Engineer: The target is the DUF4279 domain-containing protein from Olsenella sp. oral taxon 807.

Target sequence: MRPRANVRVLITGEGLDLDAITEALGVEPTYTRLGETYDDWEYTIPRAECASVSERLGTLRRALGDGAGRLAPALEGRDANVGVELSVHAVIGDEPDLTLTRGDLAFLGTLGAEFGIDPYPYYPDEADDLPPVGEGA

Starting minibinder: HRRAQRRWERLIHRLLRNSQANGFRILSVEFFASDGSVYPIDPDDENDKAGLGDYPRFSYRIRMEVPQ

Modelled complex:
């Protein structure tokens, strides 16, 4: 059973300009929320089979393109946090490469992002419990 | 199950070492046990074992920052 990972950008903060974030990044959010104190802007690339975490980060990098460099100026003066997160589901013994590269560091730095990874290992007799591809949340 | 859990402990610590070597700063590592317990793990201590248990199911939550 091949490993599977989503990847998401999550932007949280007080008084976010959600339309400005969308315009800067050049992608439509998959989820937004205007809260009483904090707002959320999220773009999730759905779960897909992968050989490495770095591959999934590369997919996000390509989806954002030049937009990655436009985010920090669009958030200037706001109290915002930017995170990139992956949830990884893998059978023990068939794990993806978890190594992060200097290119991944540079990409995350361009976004001004913290990085998170949530690995979920499965025993071989639990392989049918892996969540299906194409579900992003 | 203990051998498989030990394998993942090694994989996580390898991830942490490689990430730090590439310039990431580890903010937190948490181990989630099947009994509902959550244990913080010291990223600088390869011998830090989650709760000393042998769990049939577990997961992690890892957070890092990219320093300026």

All structures and binding effects here are predicted, not measured.

The first mutant is S59F, in the binder's third strand, where Ser59 rests against target Tyr120. What happens?

Analyst: It is a better predicted binder and becomes the running best. Phe59 also meets Tyr120, and its ring may cover the tyrosine more fully in this pose.

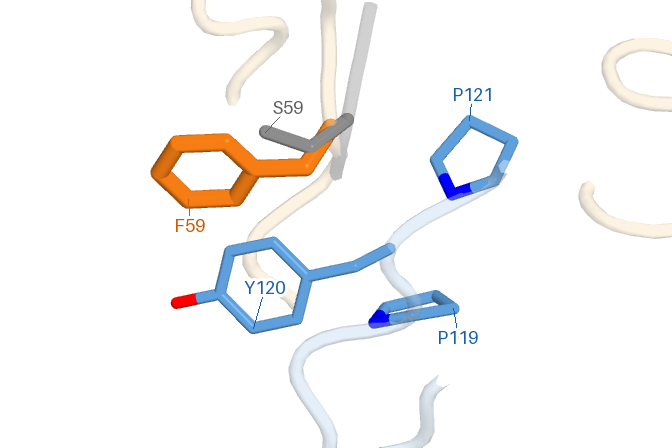
S59F beside target Pro119, Tyr120 and Pro121, with the old side chain gray, the new one orange and target residues blue. Only one of the repeated predictions is pictured each time, with dashes for its possible hydrogen bonds; the discussion ignores those that don't recur across predictions.

Engineer: What about P56Y+R61Y? Loop residue Pro56 grazes target Tyr123 and Glu126, while strand residue Arg61 forms a salt bridge with target Asp118.

Analyst: The pair is predicted to destabilize the complex. The pose shifts, Tyr56 has no lasting contact, and Tyr61 lies against target Glu85, Glu114 and Gly116. Losing a positive charge among acids may contribute.

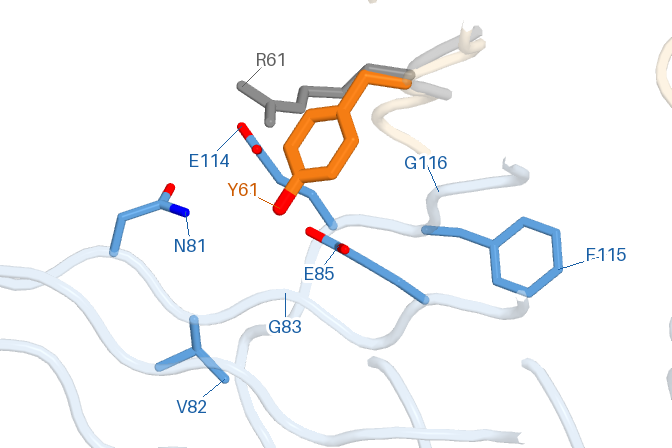
R61Y near target Glu85, Glu114 and Gly116, with the old binder overlaid on the new pose.

Engineer: And A4V+F59A+R63Y? Ala4, in the first helix, touches target Ile92 and Tyr123. Phe59 meets target Tyr120, and strand residue Arg63 pairs with target Glu85 and Asp118.

Analyst: This is a far poorer predicted binder. Val4 touches target Ile92 and Pro121, Ala59 only skims the target, and Tyr63 moves to target Ala113 and Glu114. Lost salt bridges and aromatic packing could both matter.

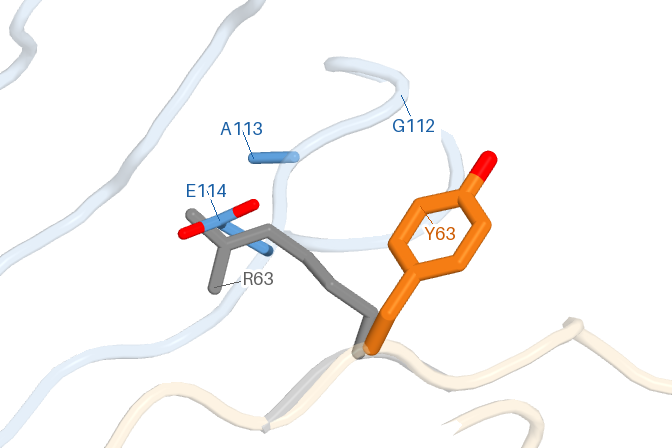
R63Y near target Gly112, Ala113 and Glu114, with the old binder overlaid on the new pose.

Engineer: N22Y+R63N replaces that same arginine, along with a helix asparagine that hydrogen-bonds to the backbone of target Leu100.

Analyst: It is predicted to destabilize the complex greatly. Tyr22 lies against target Arg102 and Leu105, while Asn63 finds no steady partner. The new packing probably cannot repay the lost hydrogen bond and salt bridges.

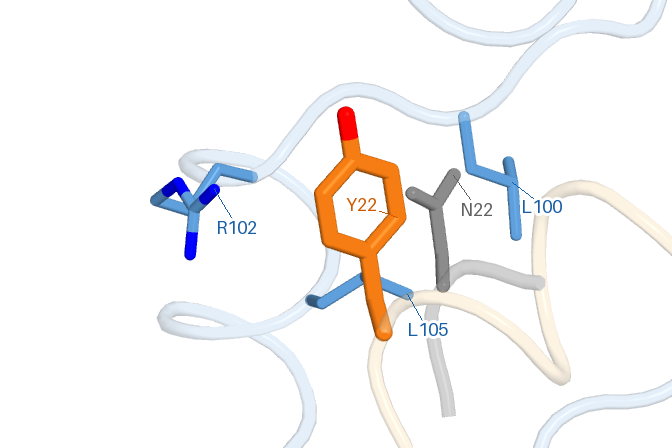
N22Y beside target Leu100, Arg102 and Leu105.

Engineer: How does H1W+W8I+M64F fare? Terminal His1 contacts target Tyr123 and Asp125. Helix residue Trp8 nestles among target Ala90, Ile92, Glu95 and Pro119 through Pro121, and Met64 pairs backbones with target Phe115.

Analyst: It is a much poorer predicted binder and cannot be placed reliably on the target. Isoleucine may be too small to replace tryptophan's broad ring, though the other changes could share the blame.

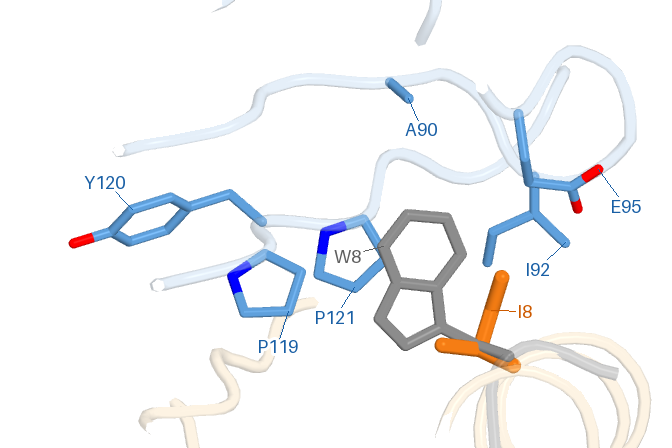
W8I overlaid on the earlier pose, near target Ile92, Glu95, Pro119 and Pro121.

Engineer: Consider R7K+R63D+M64Q. Helix residue Arg7 touches target Ile92 and Gly93 and bridges to Glu95. Arg63 meets target Glu85 and Asp118, and Met64 meets target Phe115.

Analyst: These changes are predicted to destabilize the complex severely, and no reliable pose emerges. Aspartate facing two acids suggests repulsion, but its effect is not isolated.

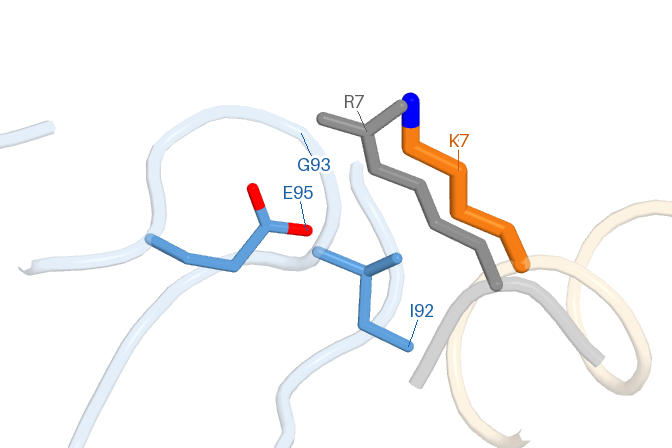
R7K overlaid on the earlier pose, near target Ile92, Gly93 and Glu95.

Engineer: What does R7H do alone, at that salt bridge to target Glu95?

Analyst: It gives a poorer predicted binder. His7 still touches target Ile92 and hydrogen-bonds to Glu95, but a mostly neutral ring probably cannot match arginine's charge pairing.

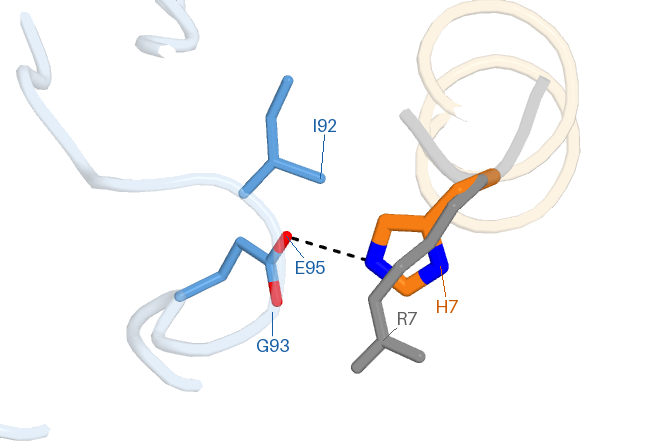
R7H beside target Ile92, Gly93 and Glu95.

Engineer: Y55F+V66F+P67I alters the binder's loops. Tyr55's backbone bonds to target Tyr123, Val66 sits against target Leu105 and Leu108, and Pro67 brushes Leu105.

Analyst: The result is a far poorer predicted binder. Phe55 keeps the backbone bond, but neither Phe66 nor Ile67 holds a contact. Phenylalanine may be too bulky for valine's spot.

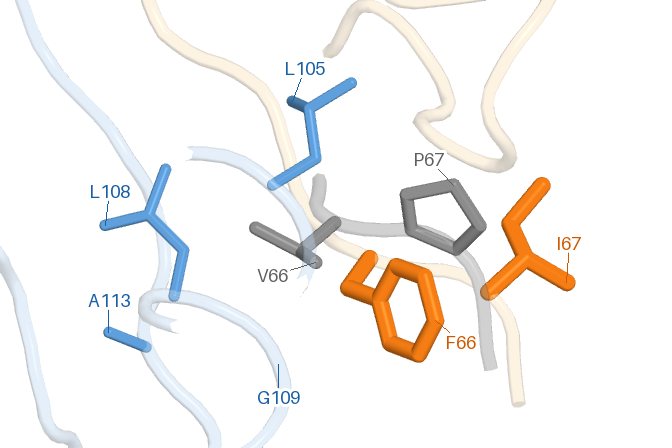
V66F+P67I near target Leu105, Leu108, Gly109 and Ala113.

Engineer: And A21M+F24A+F59S? Helix residue Ala21 has no regular contact, loop residue Phe24 touches target Leu100, Leu105 and Leu108, and Phe59 meets target Tyr120.

Analyst: Together they are predicted to stabilize the complex, so this becomes the running best, undoing S59F. The pose shifts: Met21 grazes target Arg102, Ala24 touches target Leu105, Ser59 meets target Asp118, and Trp8 gains target Val88. Removing bulky rings may let the binder settle differently, but no single change earns the credit.

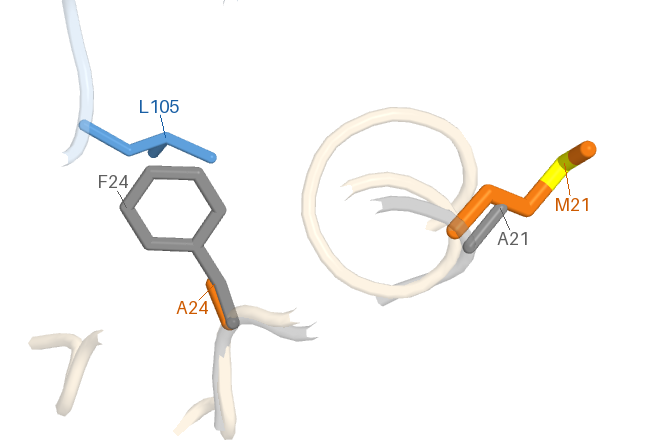
A21M+F24A near target Leu105, with the old binder overlaid on the new pose.

Engineer: What about Y60M? Strand residue Tyr60 now pairs backbones with target Ile117.

Analyst: It is predicted to destabilize the complex greatly. Met60 keeps that bond and also leans on Ile117, so the contacts do not explain the loss. The ring may support the binder's own fold.

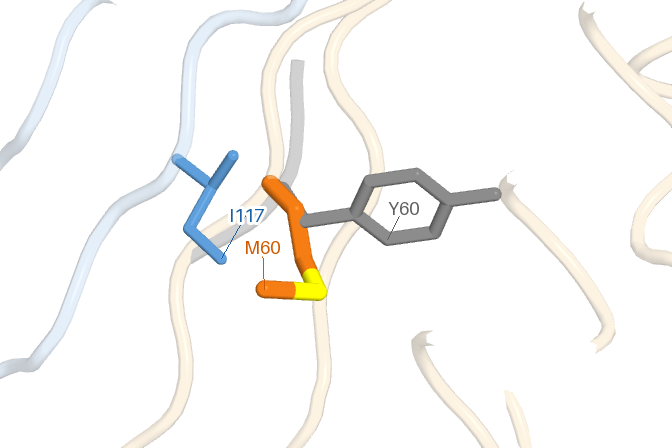
Y60M beside target Ile117.

Engineer: V66L lengthens the loop side chain resting on target Leu105.

Analyst: Predicted binding is about the same, so the running best stays. Leu66 touches target Leu105 and Ala106, suggesting room for a slightly larger aliphatic group.

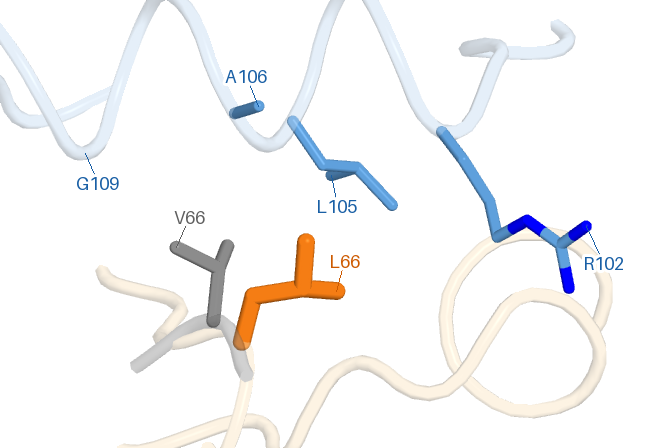
V66L near target Arg102, Leu105, Ala106 and Gly109.

Engineer: How about S19L+R57W+S59R? Helix residue Ser19 touches target Leu105, loop residue Arg57 touches target Tyr120, and Ser59 meets target Asp118.

Analyst: Predicted stability hardly moves, and the changes are not kept. Leu19 reaches target Leu100 and Leu105, and Arg59 forms a salt bridge with Asp118, but Trp57 only brushes target Pro119. Gains and losses may cancel.

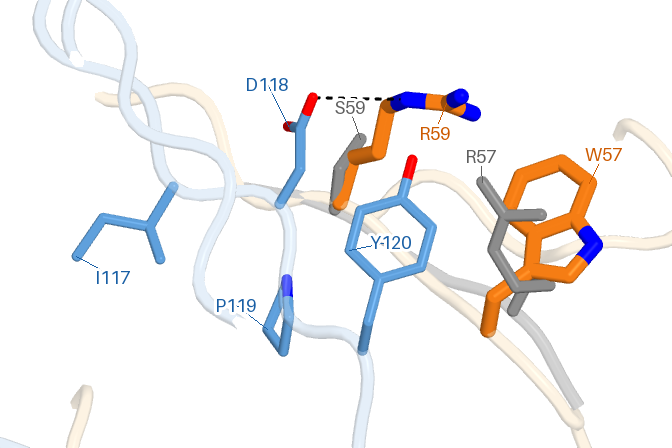
R57W+S59R near target Ile117, Asp118, Pro119 and Tyr120.

Engineer: E9R+S19I lies within the first helix. Glu9 has no steady target partner, and Ser19 touches target Leu105.

Analyst: This mutant is a better predicted binder and becomes the running best. Arg9 also lacks a partner, and Ile19 only grazes Leu105. Nearby, binder Leu15 gains target Leu100, and binder Asn18 bonds to that leucine's backbone. The previous mutant gains those contacts too, so they are an incomplete explanation. Added positive charge may suit this acidic target.

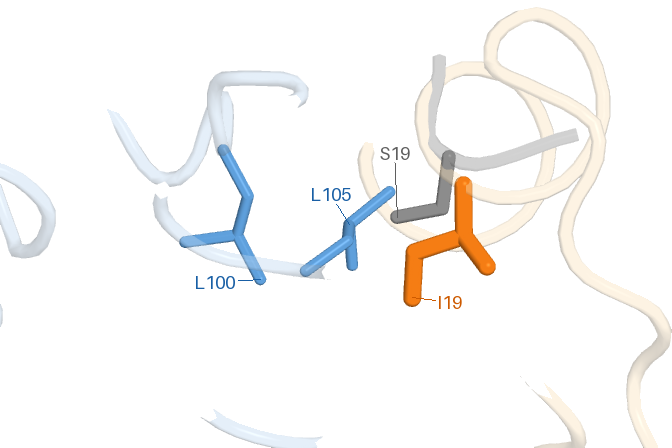
S19I beside target Leu100 and Leu105.

Engineer: And P56E+S59A? Pro56 now has no lasting target contact, while Ser59 rests on target Asp118.

Analyst: It is a comparable predicted binder and is not carried forward. Glu56 stays free and Ala59 still meets Asp118, so the serine hydroxyl seems dispensable.

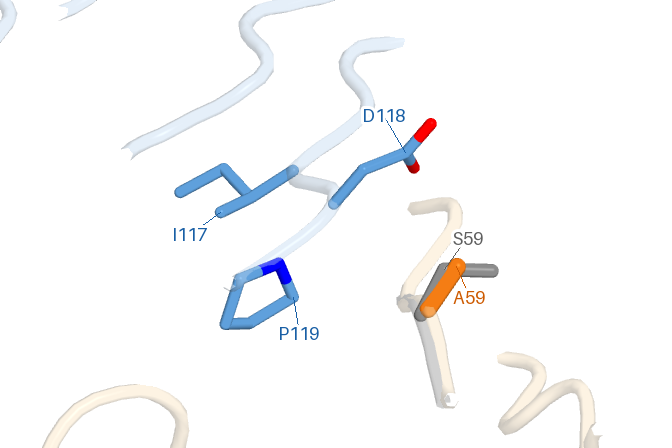
S59A near target Ile117, Asp118 and Pro119.

Engineer: What follows from L11D, where the helix leucine lies against target Glu95?

Analyst: Predicted stability is essentially unchanged, and leucine stays. Asp11 sits near the like-charged Glu95 and touches target Leu98. The contacts do not explain why the charge is tolerated.

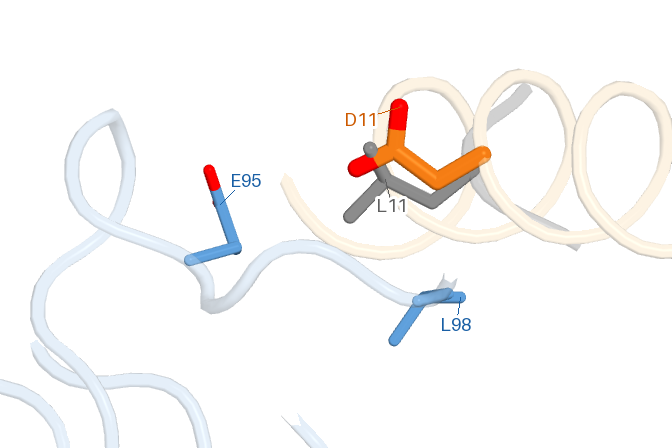
L11D beside target Glu95 and Leu98.

Engineer: And F58V, at a strand position touching target Pro119?

Analyst: Predicted binding is similar, leaving the running best in place. Val58 still reaches Pro119, so that contact apparently needs no ring.

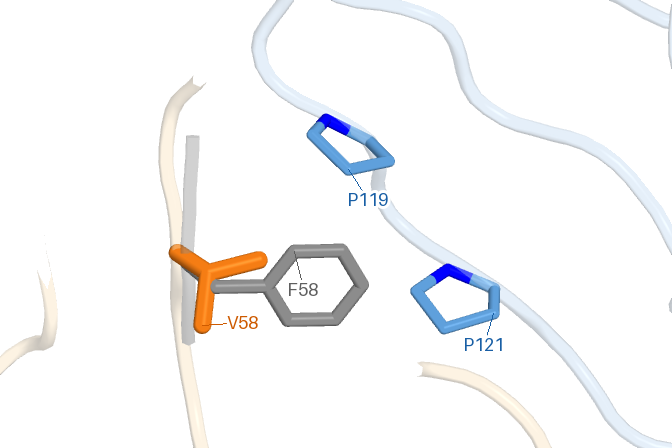
F58V beside target Pro119 and Pro121.

Engineer: Which design is best overall?

Analyst: The one carrying E9R+S19I+A21M+F24A, a far better predicted binder than the start, with a confidently modelled interface.

Its sequence: HRRAQRRWRRLIHRLLRNIQMNGARILSVEFFASDGSVYPIDPDDENDKAGLGDYPRFSYRIRMEVPQ

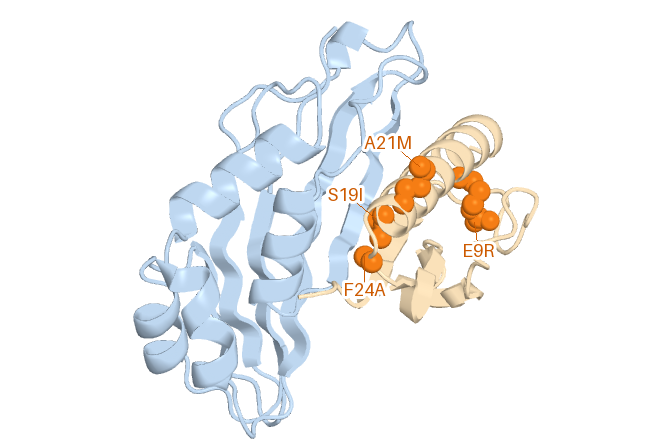
The final complex, with the target pale blue, the binder pale orange and side chains differing from the start as orange spheres.

Engineer: What does this target want from a binder?

Analyst: The predictions favor a strand that pairs with the target's own, binder Tyr60 and Ile62 bonding to the backbones of target Ile117 and Phe115. Beside them, binder Arg61 pairs with target Glu85 and Asp118. On the binder's helix, they favor a positive Arg7 at target Glu95, a broad Trp8 against target Val88, Leu98, Ile117 and Pro119, a hydrophobic Leu15, and polar Asn18 and Asn22 at the backbone of target Leu100.

Binder position 66 suits valine or leucine, while 11, 58 and 59 are tolerant. Alanine at 24 and arginine at 9 are favored, but only as parts of combined changes. The predictions argue directly against methionine at 60 and histidine at 7. Less certainly, since other changes come with them, they argue against shrinking Trp8, replacing Asn22, Arg61, Arg63 or Met64, and placing a bulky ring at 66.